# Substitutions in a minibinder against N-(5'-phosphoribosyl)anthranilate isomerase

Target, bacterial N-(5'-phosphoribosyl)anthranilate isomerase: MTQVKICGITNLNDAQVAVEAGADMIGLNFYPPSPRYVTLEQAKTIVEYLPPEVLAVGVFVNETAETMMHVADVSGVKKVQLHGDEAPSVCAALSLPVIKVFRFTEHVRPEMMADYTTVDAFFVEGFNEKLYGGSGTVADWQHVATLHDYGRIILAGGLTPDNVQQAIRVVQPYAVDVASGVEASPGHKDPQKVRAFVQRAKAAI

Starting binder: RPTAKQRLQRYLADDELERLADAAVARVRARGPGLTRDQIGGIVAEVLLEADRASDSILIDLTQYVRERLA

This is the structural model for those sequences.
Amino acid sequence: MTQVKICGITNLNDAQVAVEAGADMIGLNFYPPSPRYVTLEQAKTIVEYLPPEVLAVGVFVNETAETMMHVADVSGVKKVQLHGDEAPSVCAALSLPVIKVFRFTEHVRPEMMADYTTVDAFFVEGFNEKLYGGSGTVADWQHVATLHDYGRIILAGGLTPDNVQQAIRVVQPYAVDVASGVEASPGHKDPQKVRAFVQRAKAAI
Amino acid sequence: RPTAKQRLQRYLADDELERLADAAVARVRARGPGLTRDQIGGIVAEVLLEADRASDSILIDLTQYVRERLA
């Protein structure tokens, strides 16, 4: 069964909606410029609420391993997601499971995933229409479906309740990630969209 | 390595990209010298929120592009 990650949780009410919908992971964003940013105090409150079967993932952008481990120690997050240009050595220095984000371009190629030997999973955004000249989302997903030999795949980028079942059928990922696709506004979830996303992702084969 | 502009072209047309960058650069300059990386990112986030473009991926890449233009 495909795992479901709801990213950009900023408050206890939205955490409660995600948990009750059946999310397997939630994302807490520690990148201060983000509209989805949470403080250490906010994150700790959310993490203390979570049942043991729901994992909190801390999202970071180009932070040191030392800072990330400090934030994880205080907040209680159990995985870290590195959304910047972090080198393999930064990933290797962390003592928690690492999700490394890849955003492919003509210059960021899939073969680079092979250098990240210590990560728990790869978070992969699909290509947009502009990069592929309008070939559509299915073609992006077919490309991502070729990457399983590198490790576990978390499929992300433009997922919504309306497209997540097709995305899962094409990619067969370890997990799906959603942030804006289930939001009422940046950093605030729409409860009906969260429930629909999780239900449809869990129903997919 | 792709430039910050090349990464942004995955999400934004060139005229929209440059319009957002110009707005952010103008706001940073109005605040004066010595802003930190995160303070510049906060200004970029404001511009993106006003444009209904509040993607974290766009925020990351546009912040880098704005910093390059200020350098």

None of these binders has been made or tested, so all structures and binding effects are predictions.

## Step 1: R10H, A13I, G42N and D61S

Q: Binder R10 in helix 1 lies against target R103, with which binder D61 in helix 4 forms a salt bridge. Binder A13 and G42 graze target K130 and P33, respectively. What do R10H, A13I, G42N and D61S do together?

A: They are predicted to diminish binding, so the starting binder remains the current lead. H10 hydrogen-bonds to the backbone of target F104 and G126, and I13 meets target Y132, but S61 cannot form the salt bridge. That loss may outweigh the gains, though no substitution is isolated.

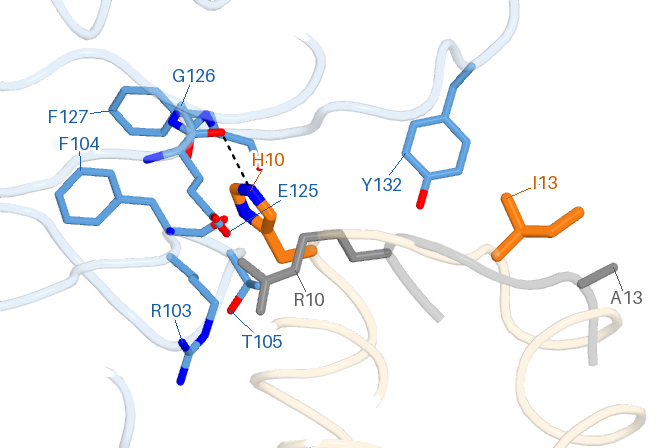
R10H and A13I near target R103, F104, G126 and Y132, with old side chains gray, new ones orange and target residues blue. The close-ups each come from a single predicted structure, whose polar contacts are dashed; the description keeps to bonds found in a majority of the models.

## Step 2: S55Y

Q: Binder S55, in the loop before helix 4, only brushes target R36. How does S55Y fare?

A: It is predicted to be severely damaging and is dropped. Y55 gains a hydrogen bond to target E125, while binder S57 loses its backbone hydrogen bond to target R103. The contacts offer no clear explanation, though the ring may be too bulky here.

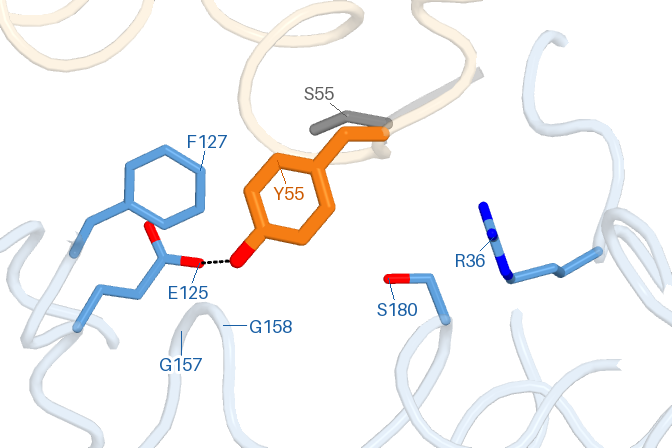
S55Y with target R36, E125 and F127.

## Step 3: Y11L

Q: Binder Y11 in helix 1 hydrogen-bonds to target E125. What follows from Y11L?

A: Leucine is predicted to be tolerated, without displacing the current lead. The bond to E125 disappears, and a backbone hydrogen bond to target N128 may compensate. Binder S57 again loses its bond to target R103, so that loss alone is unlikely to explain S55Y.

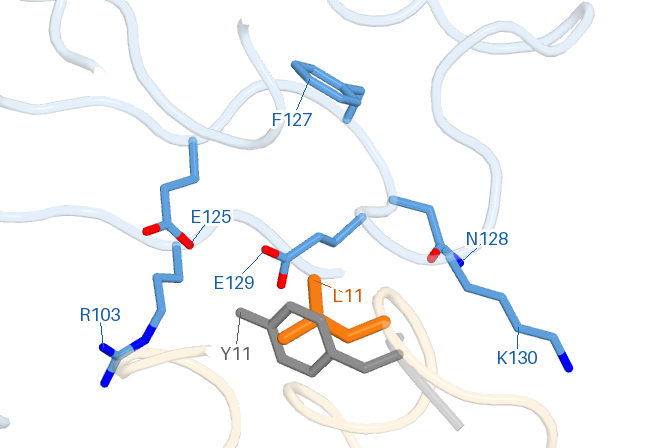
Y11L with target R103, E125 and N128.

## Step 4: I60M

Q: Binder I60 in helix 4 nestles against target Y31, V61 and H83. What is the effect of I60M?

A: Predicted binding diminishes sharply, and isoleucine stays. Methionine reaches the same residues, so the contacts do not account for the drop. This patch may prefer isoleucine's branched shape to a longer, flexible chain.

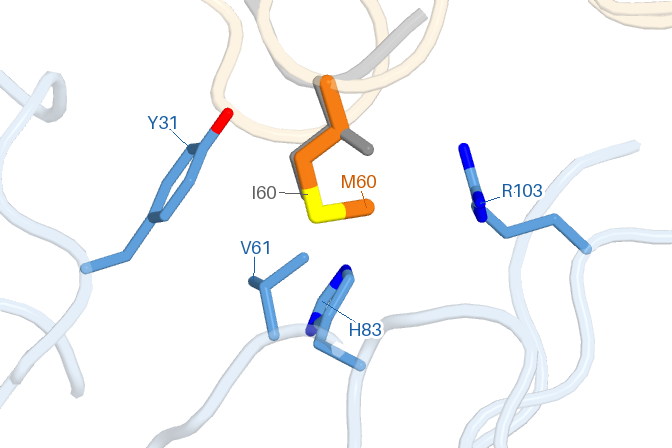
I60M with target Y31, V61 and H83.

## Step 5: Y11F

Q: Y11F removes the hydroxyl from binder Y11, the hydrogen-bond partner of target E125. What happens?

A: Predicted binding is essentially unchanged, and the current lead stands. F11 makes only faint contact with target G126, suggesting that tyrosine's neutral hydrogen bond contributes little.

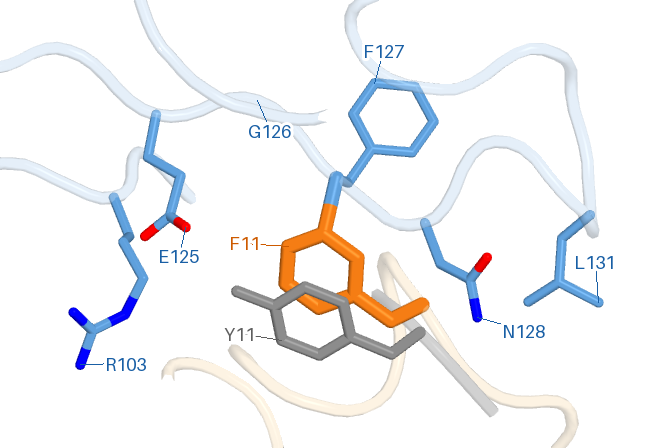
Y11F with target E125 and G126.

## Step 6: Y11R

Q: Y11R replaces the same tyrosine, bonded to target E125, with a positive side chain. How does it compare?

A: Arginine is predicted to boost binding and joins the current lead. R11 forms a salt bridge with target E125, despite the nearby positive charge of target R103. Since leucine and phenylalanine change little, charge pairing is the likely benefit.

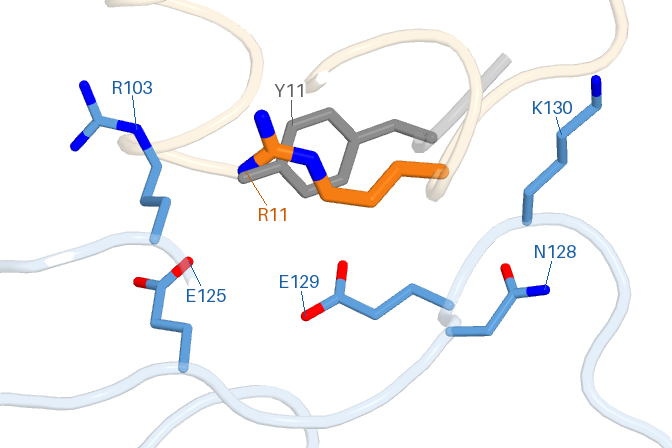
Y11R with target R103 and E125.

## Step 7: Q9Y, D14F, D38F and Q64N

Q: Binder D38 in helix 3 rests on target P32 and P33, near the similarly charged E63. Binder Q9 and D14 have no lasting target contact, and Q64 skims target D85. What comes of Q9Y, D14F, D38F and Q64N?

A: The set is predicted to be highly damaging and is discarded. F38 adds contact with target Y31, N64 still skims D85, and Y9 and F14 find no steady partner. Exposed aromatic rings may be costly, but the contacts identify no culprit.

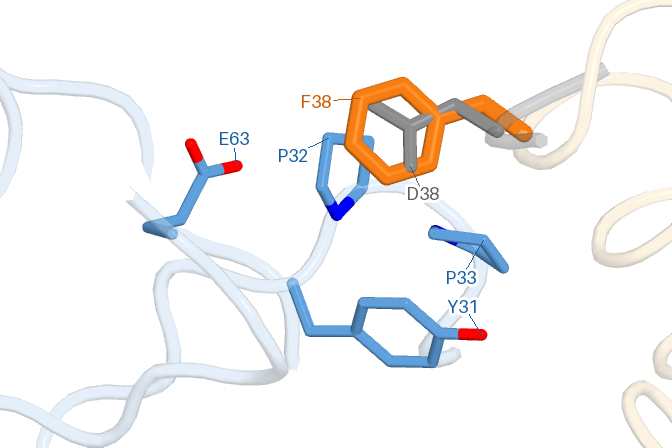
D38F with target Y31, P32, P33 and E63.

## Step 8: A54L

Q: Binder loop residue A54 touches target P186 and hydrogen-bonds through its backbone to target R36. What does A54L do?

A: It is predicted to diminish binding, so alanine stays. Leucine trades both interactions for contact with target P35. Its bulk probably keeps the loop from settling against R36.

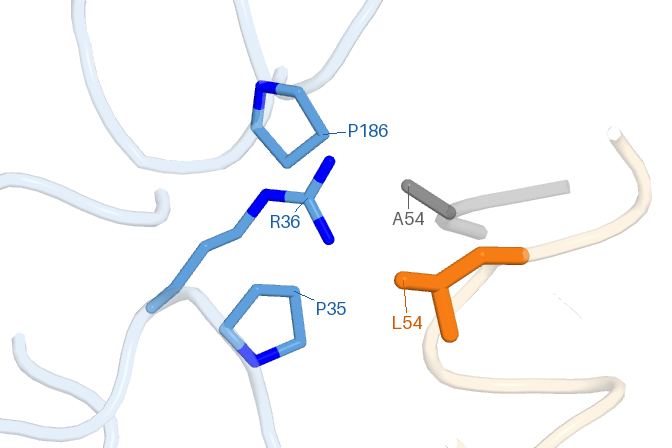
A54L with target P35, R36 and P186.

## Step 9: D56S

Q: Binder D56 in helix 4 hydrogen-bonds to target N29 and S34 and forms a salt bridge with R36. How does D56S fare?

A: A large loss of binding is predicted, and aspartate is retained. Serine has only glancing contact with target N29 and R36. This polar site appears to need the carboxylate's reach and charge.

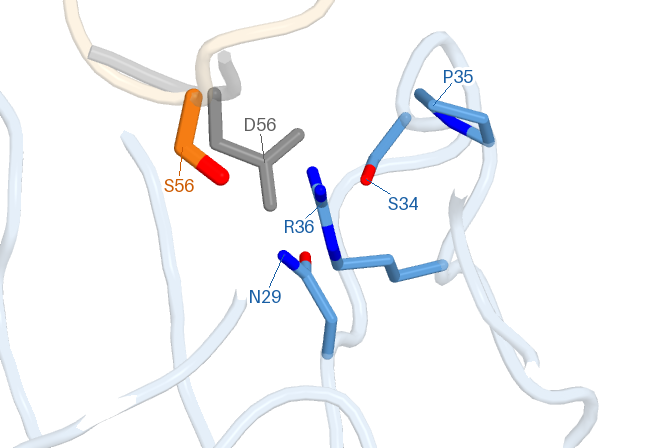
D56S with target N29, S34 and R36.

## Step 10: L12E, A13D, L59T and D61M

Q: In binder helix 4, L59 lies against target Y31, P33 and S34, and D61 pairs with target R103. Binder loop residues L12 and A13 lack steady contacts. What results from L12E, A13D, L59T and D61M?

A: Together they are predicted to diminish binding greatly, and none is kept. The binder shifts, T59 scarcely reaches target Y31, M61 loses R103, and binder R11 parts from target E125. Weakened anchoring by helix 4 is a plausible cause, though the new loop charges may contribute.

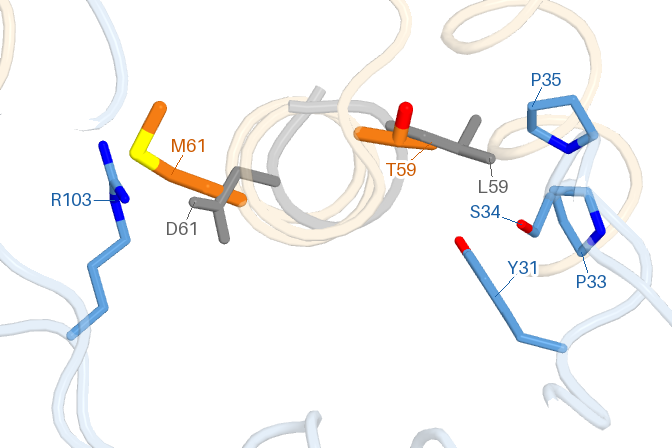
L59T and D61M with target Y31, P33, S34 and R103.

## Step 11: R7W, D14W, I60V and T63Y

Q: Binder R7 in helix 1 forms a salt bridge with target D85, and binder I60 contacts target Y31, V61 and H83. Binder T63 grazes Y31, while D14 has no stable partner. What about R7W, D14W, I60V and T63Y?

A: This combination is predicted to be very damaging, leaving the current lead in place. W7 touches target R103 and T105 but loses the bridge, V60 no longer reaches H83, and W14 and Y63 add no contacts. Binder R11 also loses its bridge to target E125, so several losses may add up.

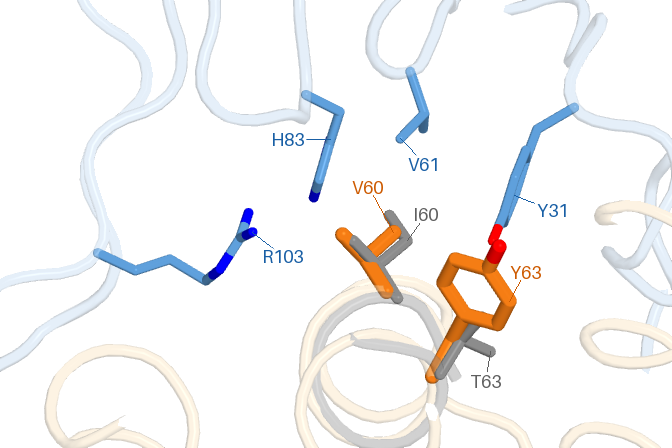
I60V and T63Y with target Y31, V61 and H83.

## Step 12: D38L

Q: Binder D38 sits on target P32 and P33, close to the acidic E63. What does D38L change?

A: The substitution is predicted to be tolerated but is not carried forward. Leucine removes the like-charge pairing and reaches target Y31, while binder R37 loses a hydrogen bond to the backbone of target N62. These effects may cancel.

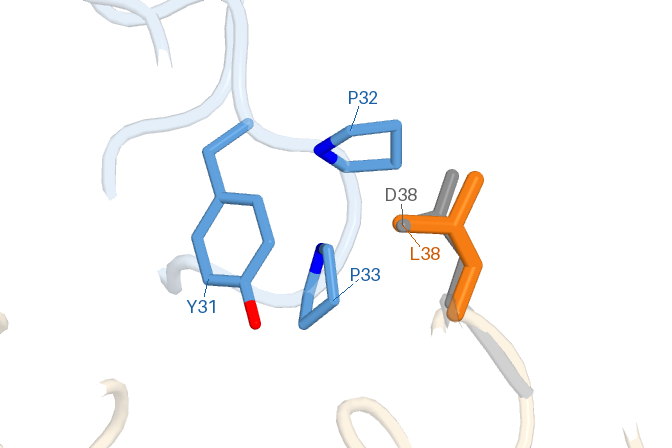
D38L with target Y31, P32 and P33.

## Step 13: R10Y

Q: In the current lead, binder R10 touches target T105 and E106 and forms a salt bridge with D140. How does R10Y compare?

A: Tyrosine is predicted to be advantageous and is adopted. It gives up the bridge and settles against target F104, E106 and F127. Either the new packing or the removal of a positive charge near target R103 could help.

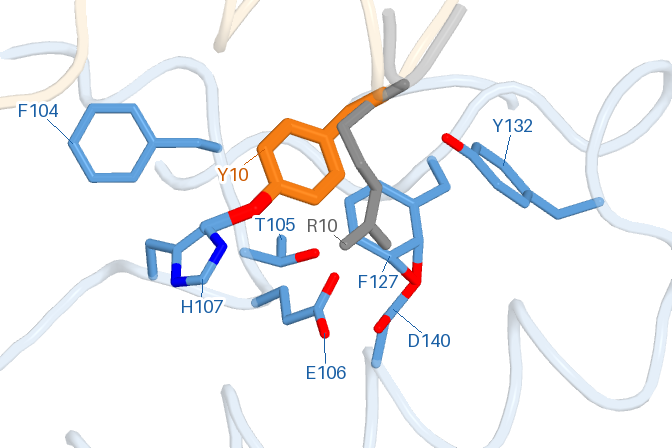
R10Y with target F104, E106, F127 and D140.

## Step 14: R1M, A30E, D38Y and A54S

Q: The binder's terminal R1 hydrogen-bonds to target Y116, and A30 in helix 2 has no persistent contact. Binder D38 meets target P32 and P33, while A54 meets target R36 and P186. What do R1M, A30E, D38Y and A54S bring?

A: They are predicted to boost binding, and all enter the current lead. M1 contacts target M112, Y38 keeps P32 and hydrogen-bonds to target E63, and E30 remains unengaged. S54 preserves alanine's contacts and adds a hydrogen bond to target R36. The new polar bonds plausibly help, but no single substitution can take the credit.

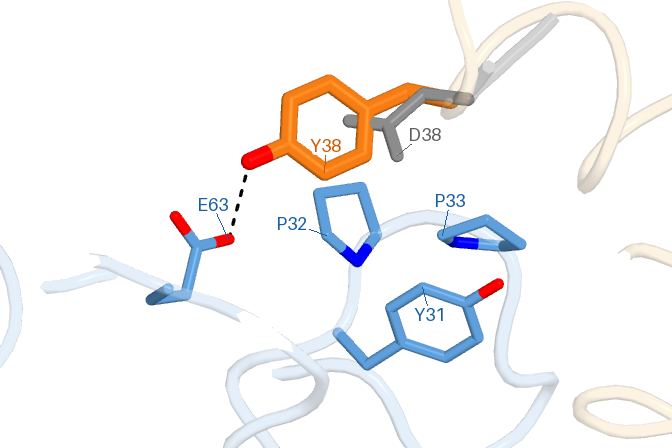
D38Y with target P32, P33 and E63.

## Step 15: Y10N

Q: Binder Y10 now rests against target T105 and N128. What is the effect of Y10N?

A: Predicted binding hardly moves, and tyrosine stays. Asparagine retains the contact with N128. The ring thus seems dispensable in this setting, and the earlier gain may owe something to removing arginine.

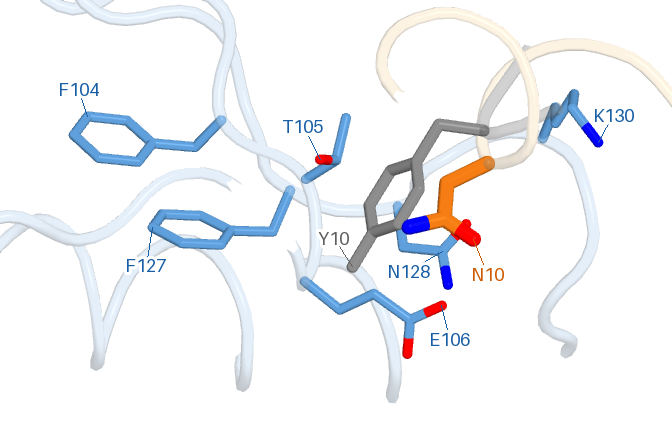
Y10N with target T105 and N128.

## What this target wants from a binder

The best design carries R1M, R10Y, Y11R, A30E, D38Y and A54S. It is predicted to bind far better than the starting binder, with a confidently modelled interface.

Its sequence: MPTAKQRLQYRLADDELERLADAAVARVRERGPGLTRYQIGGIVAEVLLEADRSSDSILIDLTQYVRERLA

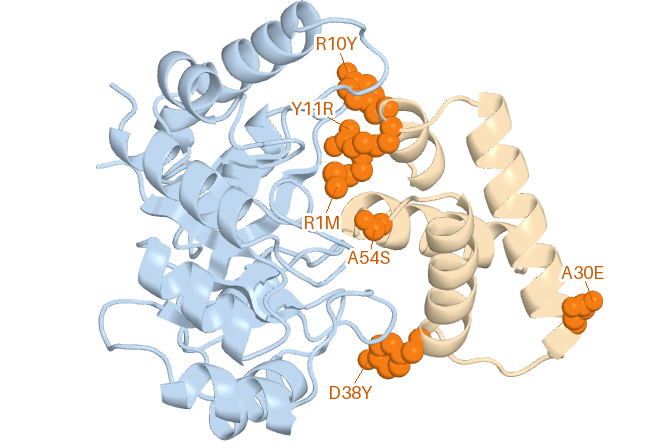
The final complex, with the target pale blue, the binder pale orange and side chains that differ from the start as orange spheres.

The predictions favor preserving binder helix 4. Position 56 needs aspartate's fit to target N29, S34 and R36, and position 60 prefers isoleucine against target V61 and H83. Leucine at 59 and an acid at 61, facing target R103, also look valuable, though that evidence comes from grouped substitutions.

In helix 1, they favor arginine at binder position 11 to pair with target E125, while position 10 accepts neutral tyrosine or asparagine. Position 54 suits a small residue that keeps the backbone bond to target R36. Methionine at 1, tyrosine at 38 and serine at 54 are supported only as part of a group.

The predictions argue against bulky residues at binder positions 54 and 55, methionine at 60, and giving up the salt bridge to target R36 or, less certainly, those to D85 and R103.